The surface this binder covers on its target, a DUF4376 domain-containing protein from Novosphingobium, runs from the target's N-terminus across several strands and their neighbouring loops. It mixes hydrophobic side chains with charged ones. The binder is a helical minibinder of 83 residues.

Target sequence: MAHIFHIEREGHGGDPQPISLPEWTEVVARVEGVRMAHGDACAINPLTEDRIVIPNRGGDVELFRPDCQQWMRALWWTPEGTVRFAAPATDEDPVVQTAKVLAAQLEARVVDDDGRVYN

Starting binder sequence: MKELTAKEAMDKAYKLVFEEAKNPKERKENAKYVLEELRDFLSDEKYKALMELVDAPVDSKKDLLLILQFMQIAARLLDEEEQ

Co-folded model of the target and the binder:
């Protein structure tokens, strides 16, 4: 099991076909259960209020999680033109299913960091 | 022998937290154990912050959220360290 999954796109010869930030933004607006995140990614200890902050350089996306009825930061776009998300507990996790939908609209693939394809 | 790459440690983490743990309390305990396996791959600052997150007092209704935040943040921090 890998720790990072990717949405990435390749041409016929295997050359990278980067996903642009405008392209990513447009697809996220069309897919149910995801939305563009505003502000930096943040996790807060509920007692100490200490924060872990990861800068949003553009393209962070929240996923709605039905099990806790909350939007959670889940996917992030990189300037290299890929989208990344943390490996889920199971292949049945909403993030994988939603990532497949996003990838299909981008003519892209969901791949783990071992090279396994999830389509 | 003995030394895991960051990827191998995170793969082990995934199994212990999500496949082997039977309940929210055990999942949290396994996450703390895993953070020790990740210790050498994290700065002191990131390790302390992740330990404070995973060690926060549990409310059984919040336990899933805390573990998901821990795994997601840890994975993203490790990914950034590899850049």
């Amino acid at each position: 099991m890998a720790h990072i999954f990717h949405i990435e796109r390749e041409g016929h010869g295997g050359d990278p076909q980067p996903i642009s930030l405008p392209e990513w933004t447009e697809v996220v607006a069309r897919v149910e259960g995801v939305r563009m995140a505003h502000g930096d990614a943040c996790a807060i200890n509920p007692l100490t209020e200490d924060r872990i902050v990861i800068p949003n350089r553009g393209g962070d996306v929240e996923l709605f999680r039905p099990d806790c009825q909350q939007w959670m930061r889940a996917l992030w776009w990189t300037p290299e033109g890929t989208v990344r998300f943390a490996a889920p507990a199971t292949d049945e996790d909403p993030v994988v299913q939603t990532a497949k939908v996003l990838a299909a609209q981008l003519e892209a693939r969901v791949v783990d960091d071992d090279g396994r394809v999830y389509n | 022998m003995k030394e895991l790459t960051a990827k191998e440690a995170m793969d082990k983490a995934y199994k212990l937290v999500f496949e082997e743990a039977k309940n929210p309390k055990e999942r949290k305990e396994n996450a703390k154990y895993v953070l020790e396996e990740l210790r050498d791959f994290l700065s002191d600052e990131k390790y302390k912050a992740l330990m404070e997150l995973v060690d926060a007092p549990v409310d059984s209704k919040k336990d899933l959220l805390l573990i998901l935040q821990f795994m997601q943040i840890a994975a993203r921090l490790l990914d950034e360290e590899e850049q």

At the start, binder helix 1 lies against the target's N-terminus and the loop around Ala89. Helix 3 meets target Ile52, and helix 4 crosses the strands carrying target Ile54, Met72 and Trp76. All structures and binding outcomes here come from computational prediction, and none is measured. Each design is made from, and compared with, the best one so far, called the working design.

## Design 1: position 68

The first replacement is Leu68→Tyr in helix 4, where leucine only grazes target Arg65 and Met72. The design ranks lower and is set aside. It has no reliably predicted pose, so there are no new contacts to examine, though the larger ring may fit poorly.

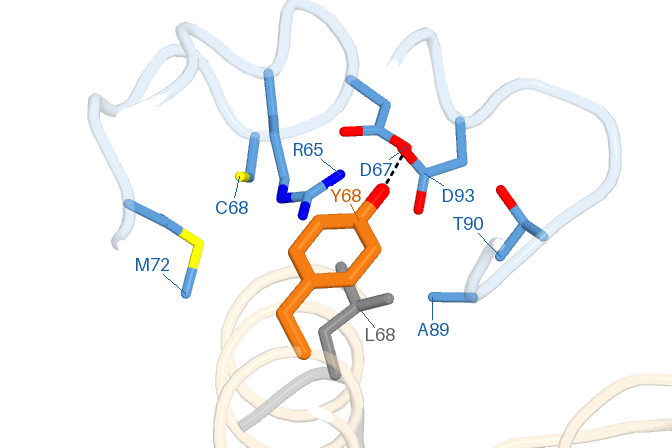
Leu68→Tyr near target Arg65, Asp67, Cys68 and Met72, with the old side chain gray, the new one orange and target residues blue. The close-ups each come from a single predicted structure, whose polar contacts are dashed; the description keeps to bonds found in a majority of the models.

## Design 2: position 64

Leu64→Ile alters a helix 4 residue in light contact with target Asp67. Predicted binding is weaker, and leucine stays. The pose is uncertain; one possibility is that isoleucine, which branches close to the backbone, suits the helix less well.

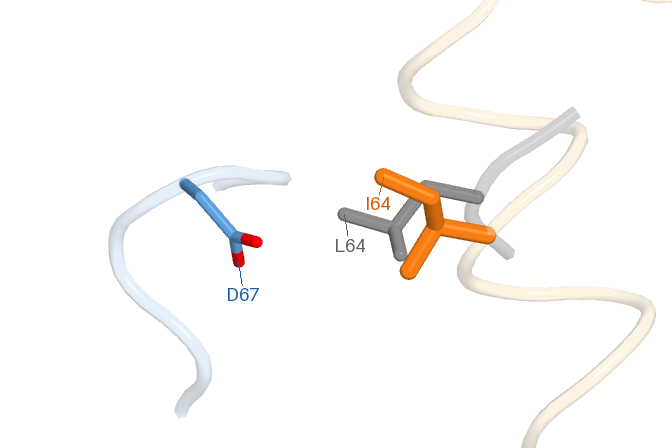
Leu64→Ile beside target Asp67.

## Design 3: positions 14, 49 and 73

Tyr14→Arg/Ala49→Gly/Ile73→Phe changes three helices. Tyr14 rests against target Met1, Pro88 and Ala89, hydrogen bonding to the backbone of the latter two. Ala49 touches target Ile52, and Ile73 lies on target Ala43, Ile52 and Ile54.

This design ranks far higher and becomes the working design. Arg14 keeps target Met1 and Ala89 and hydrogen bonds to the backbone of target Ala2, while Gly49 hardly reaches the target. Phe73 retains the isoleucine's partners and adds target Ala41 and Cys42. Broader hydrophobic coverage is a plausible benefit, but this comparison cannot divide the credit among the replacements.

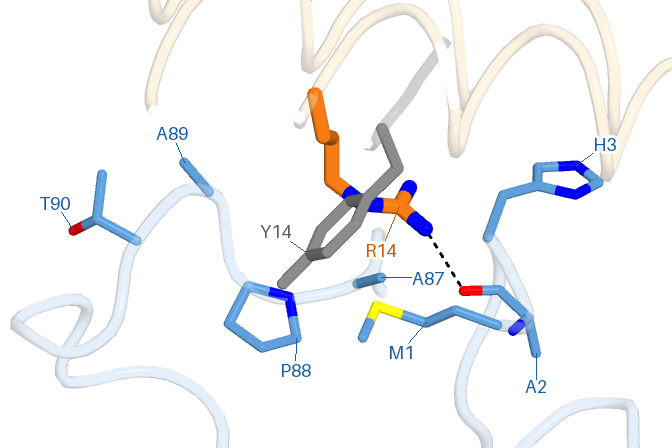
Tyr14→Arg near target Met1, Ala2, Pro88 and Ala89.

## Design 4: positions 7, 58 and 76

In Lys7→Met/Val58→Ser/Arg76→Met, the original Lys7 touches target His3 and Asp113 and forms a salt bridge with Asp114. Val58, in a loop, has no lasting target contact. Arg76 lies on target Ile54 and Trp76 and pairs with Asp60.

Predicted binding is far weaker, no dependable pose emerges, and the design is dropped. Methionine cannot form either salt bridge, which may explain the loss, although no single replacement can be blamed.

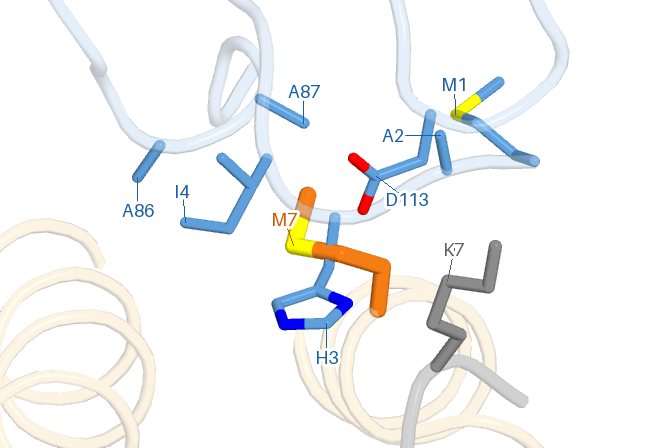
Lys7→Met near target His3 and Asp113, with the variant laid onto the earlier design's pose.

## Design 5: positions 68, 75 and 76

Leu68→Lys/Ala75→Ile/Arg76→Lys lies entirely in helix 4. Leu68 now packs against target Arg65 and Met72, Ala75 brushes target His3, Ile4 and Ala86, and Arg76 pairs with target Asp60.

The combination underperforms by a wide margin in silico and is discarded, its pose unresolved. Lys68 might be repelled by target Arg65, Ile75 might crowd its neighbours, or Lys76 might lack arginine's reach and flat end. The design cannot distinguish these possibilities.

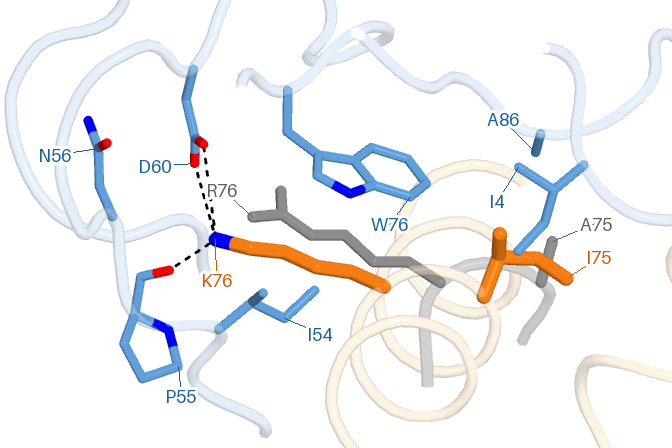
Arg76→Lys and Ala75→Ile near target Ile4, Ile54, Asp60, Trp76 and Ala86.

## Design 6: positions 7, 14 and 64

Next comes Lys7→Glu/Arg14→Ile/Leu64→Tyr. Lys7 pairs with target Asp114, Arg14 contacts target Met1, Ala2 and Ala89, and Leu64 sits against target Asp67.

The design ranks far lower, so none of these is kept. Its placement on the target is unclear. Glu7 would bring a negative charge toward target Asp113 and Asp114, a likely penalty, but the other replacements may also contribute.

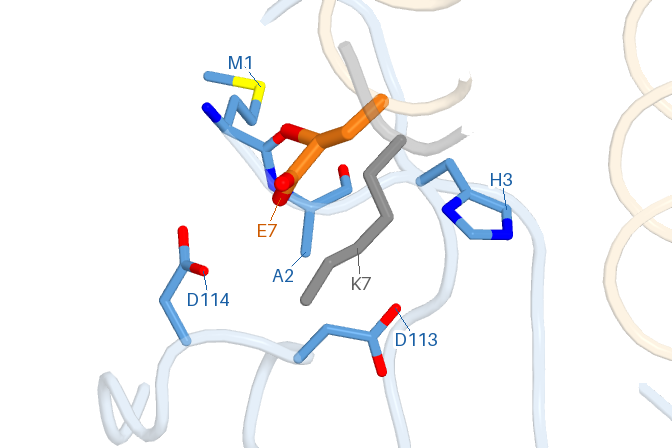
Lys7→Glu near target His3, Asp113 and Asp114.

## Design 7: position 66

Leu66→Tyr changes a helix 4 residue that makes no consistent contact with the target. It outperforms the working design in silico and is carried forward. Tyr66 reaches target Pro46, and binder Glu52 gains a hydrogen bond to target Asn45, while binder Ala56 leaves that proline. Aromatic rings often pack well on proline, which probably helps here.

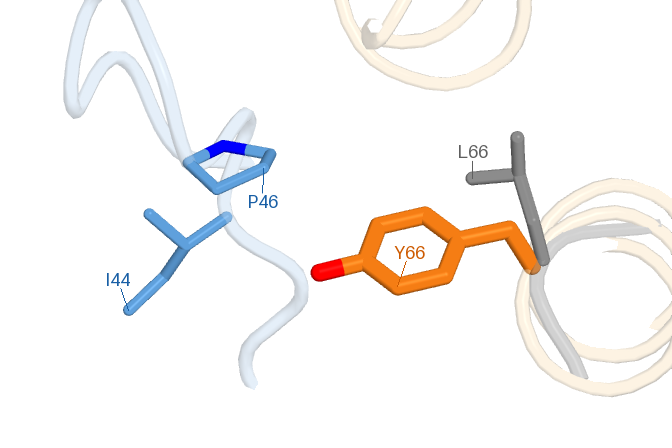
Leu66→Tyr beside target Ile44 and Pro46.

## Design 8: position 11

Asp11→Glu lengthens a helix 1 side chain that rests on target Met1. Predicted binding is stronger, and this becomes the working design. Glu11 keeps the packing and adds a hydrogen bond to the Met1 backbone, while the backbone of binder Ala75 bonds to target His3. The extra methylene seems to give the same charge the reach it needs.

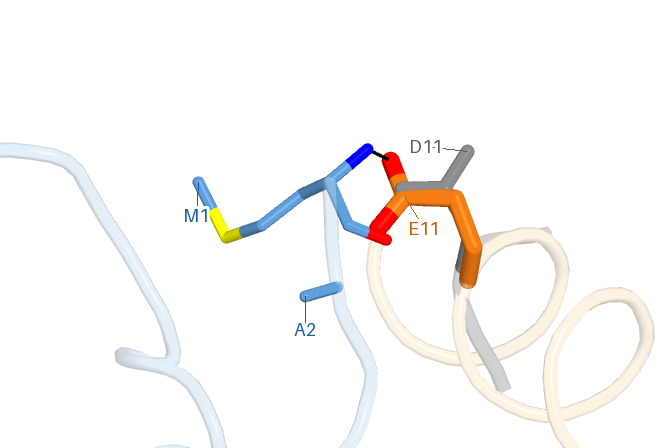
Asp11→Glu beside target Met1 and Ala2.

## Design 9: position 68

Leu68→Tyr returns in the updated binder, where leucine packs against target Arg65 and Met72. The design ranks lower and is not kept. Tyr68 adds contacts with target Asp67 and Cys68, including a hydrogen bond to Asp67. However, binder Lys7 loses target His3, and Glu11 and Arg14 lose their packing on target Met1. The ring may nudge the binder, buying local contacts at the expense of helix 1.

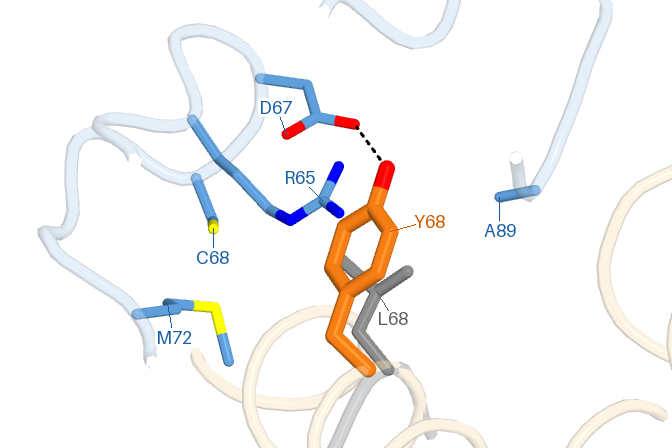
Leu68→Tyr among target Arg65, Asp67, Cys68 and Met72.

## Design 10: position 56

Ala56→Asn falls in the loop before helix 4, where alanine touches target Asn45. Predicted binding is much weaker, and alanine remains. Without a trustworthy pose, contacts offer no explanation; asparagine might favor a different loop shape.

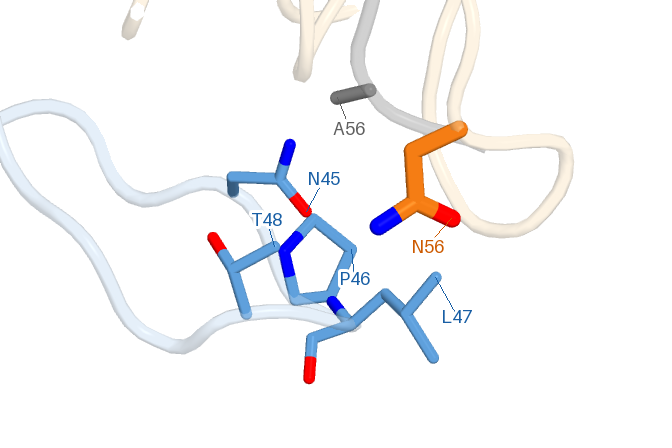
Ala56→Asn near target Asn45, Pro46, Leu47 and Thr48, with the variant laid onto the earlier design's pose.

## Design 11: position 11

Glu11→Gly removes the side chain that packs on target Met1 and bonds to its backbone. The design underperforms in silico, so glutamate stays. Gly11 scarcely meets Met1, and binder Ala75 loses its bond to target His3. Arg14 gains bonds to the backbone of target Pro88 and Ala89, evidently too little compensation. Glycine may also loosen the helix.

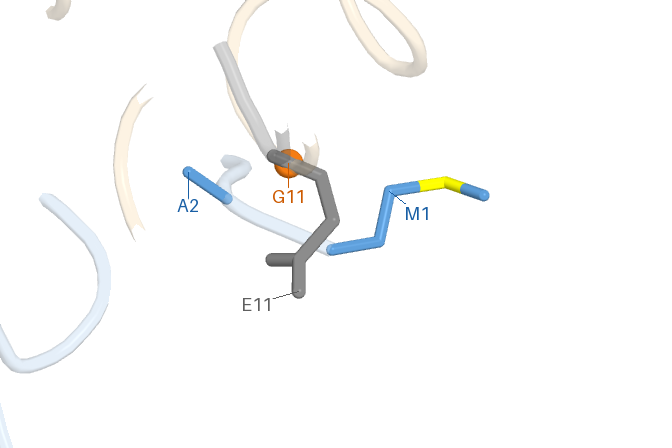
Glu11→Gly beside target Met1 and Ala2.

## Design 12: position 73

Phe73→Ile restores the starting residue in place of a ring spanning target Ala41, Cys42, Ala43, Ile52 and Ile54. It ranks far lower, and phenylalanine is retained. Ile73 reaches only the target isoleucines, and binder Glu52 loses hydrogen bonds to target Asn45 and Thr48. This isolates one replacement from design 3 and suggests that the patch needs a broad side chain to cover its small residues too.

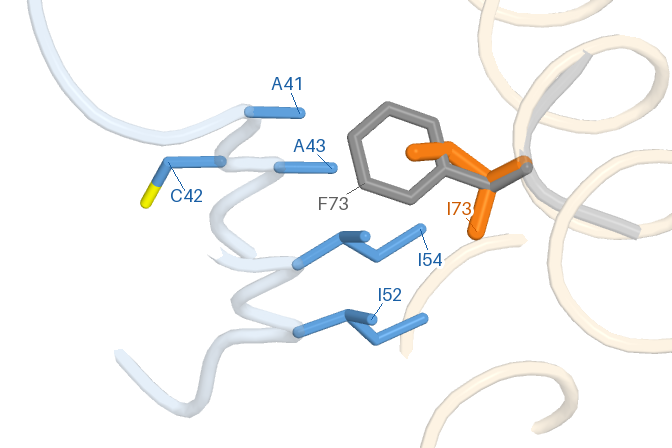
Phe73→Ile over target Ala41, Cys42, Ala43, Ile52 and Ile54.

## Design 13: position 56

Ala56→Tyr puts a ring where alanine meets target Asn45. Predicted binding is essentially unchanged, and the working design stands. Tyr56 finds no stable target partner. Binder Pro57 and Gln69 gain contacts while Arg14, Leu50 and Glu52 each lose some. Since tyrosine is tolerated, size alone is unlikely to explain the asparagine result.

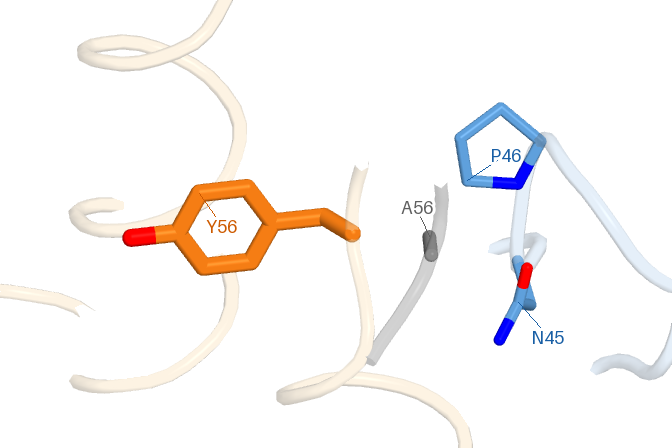
Ala56→Tyr near target Asn45 and Pro46.

## Design 14: positions 14, 18 and 65

Arg14→Ala/Phe18→Tyr/Leu65→Lys involves two helices. Arg14 packs on target Met1 and Ala89, Phe18 on target Ala89 and Thr90, and Leu65 on target Gln70 and Met72.

In silico, the design underperforms badly and is set aside. Ala14 loses touch with the target, Tyr18 keeps only Ala89, and Lys65 retains the leucine's partners. Binder Lys7 also loses a salt bridge to target Asp113. A looser hold by helix 1 is plausible, though charge at position 65 could matter too.

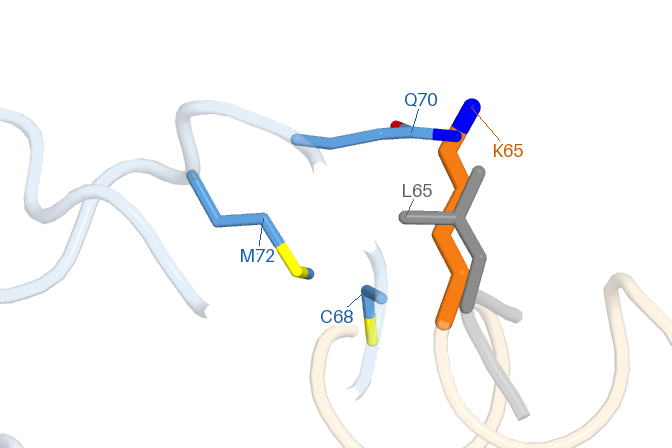
Leu65→Lys near target Cys68, Gln70 and Met72.

## Design 15: position 69

Gln69→Val shortens a helix 4 residue lying against target Met72. The design ranks lower, leaving glutamine in place. Valine still touches Met72, but binder Tyr66 loses a hydrogen bond it now makes to the backbone of target Ile44, and Ala75 loses its bond to target His3. The branched side chain may alter how the helix sits.

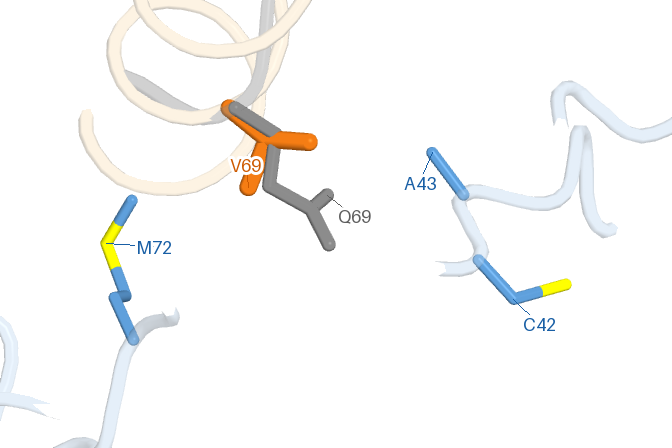
Gln69→Val near target Cys42, Ala43 and Met72.

## Design 16: position 50

Leu50→Asp places a charge in helix 3, where leucine packs on target Ile52. Predicted binding is far weaker, and the replacement is rejected. The new aspartate has no steady target contact, and the binder shifts: Arg14 and Phe18 move onto the target's Ala43 to Pro46 stretch, while Lys7 leaves target His3 and Asp113. Burying a carboxylate against isoleucine is costly, which probably disfavors the original arrangement.

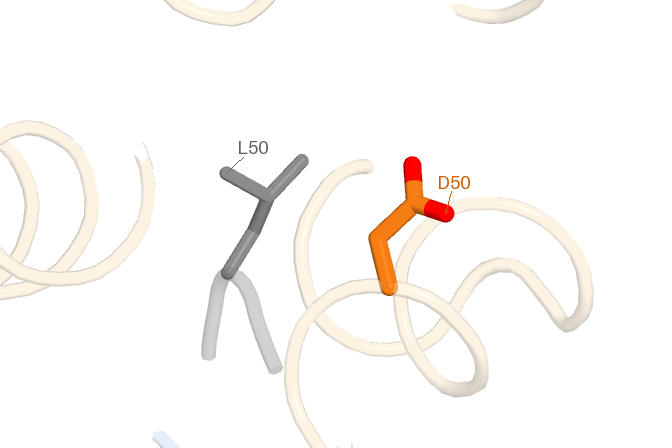
Leu50→Asp, with the old binder laid onto the new pose and no target residue close enough to be drawn.

## Design 17: position 68

Leu68→Phe introduces a ring without a hydroxyl where leucine meets target Arg65 and Met72. It underperforms in silico, so leucine stays. Phe68 additionally touches target Asp67, Cys68 and Ala89, but binder Arg14 loses target Met1 and Ala75 loses its bond to target His3. As with tyrosine, bulk here appears to disturb contacts at the target's N-terminus.

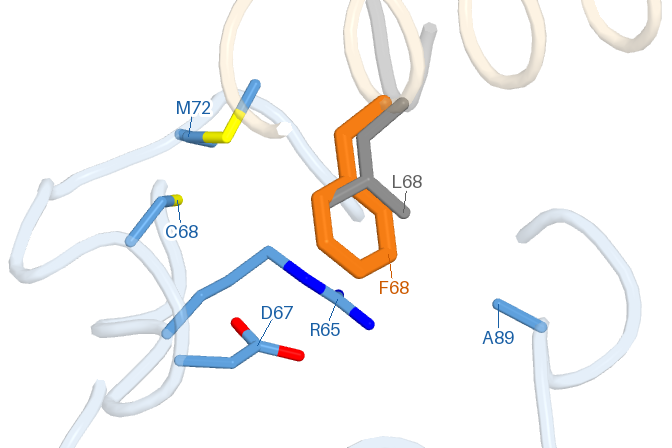
Leu68→Phe among target Arg65, Asp67, Cys68, Met72 and Ala89.

## Design 18: position 66

Tyr66→Phe removes the hydroxyl from a residue that packs on target Pro46 and bonds to the backbone of target Ile44. Predicted binding is weaker, and tyrosine is kept. Phe66 preserves the packing but cannot make the bond, and binder Lys7 and Ala75 lose contacts with target His3. The hydroxyl thus seems to add something beyond the ring.

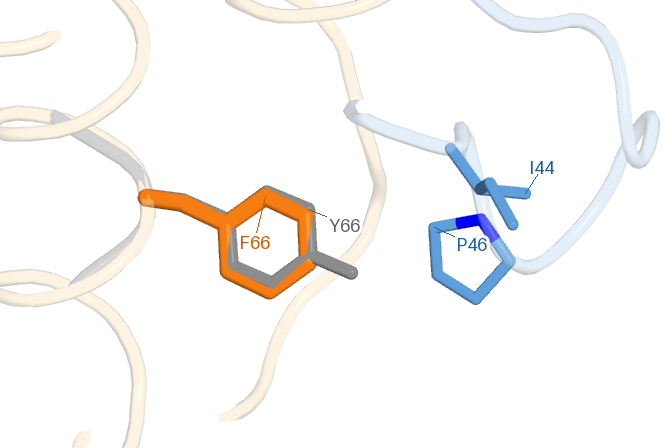
Tyr66→Phe beside target Ile44 and Pro46.

## Design 19: position 52

Glu52→Lys reverses a charge in helix 3. The glutamate hydrogen bonds to target Asn45 and Thr48 but lies against the like charge of target Asp50. The design ranks about level, and the working design is retained. Lys52 keeps the backbone bond to Asn45 and the packing on Asp50, while its side-chain hydrogen bonds and the Tyr66 bond to target Ile44 disappear. Relief from repulsion may offset those losses.

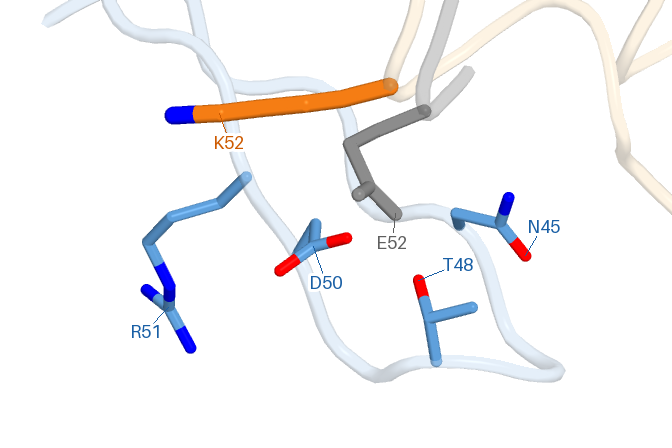
Glu52→Lys near target Asn45, Thr48, Asp50 and Arg51.

## What the predictions favor

The best design overall is design 8, which carries Asp11→Glu/Tyr14→Arg/Ala49→Gly/Leu66→Tyr/Ile73→Phe. It ranks far higher than the start, and its interface is predicted with confidence.

Final binder sequence: MKELTAKEAMEKARKLVFEEAKNPKERKENAKYVLEELRDFLSDEKYKGLMELVDAPVDSKKDLLYILQFMQFAARLLDEEEQ

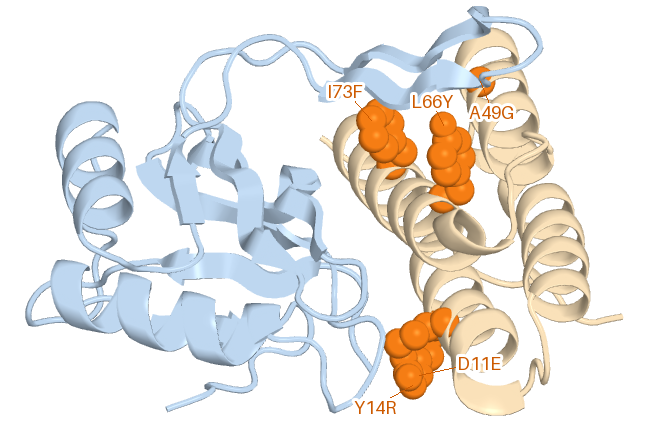
The whole final complex, with the target pale blue, the binder pale orange and the side chains that differ from the start as orange spheres.

On the target's strands, the predictions favor hydrophobic cover: a broad ring at binder position 73 over target Ala41 to Ala43, Ile52 and Ile54, with leucine at position 50 alongside. At the edges they favor side chains that both pack and reach the target's backbone, namely Tyr66 at target Pro46 and Ile44, and Glu11 at target Met1.

Binder Lys7 and Arg76 supply positive charges for target Asp113, Asp114 and Asp60, while Arg14 spans target Met1 and Ala89. All three look worth keeping, though they are only ever replaced in combination. Leucine is preferred at positions 64 and 68 and glutamine at 69, whereas position 52 accepts either glutamate or lysine.

The predictions argue against aspartate at binder position 50, asparagine at 56, glycine at 11, isoleucine at 73 and aromatic rings at 68, where extra local contacts come with a weaker modelled hold on the target's N-terminus.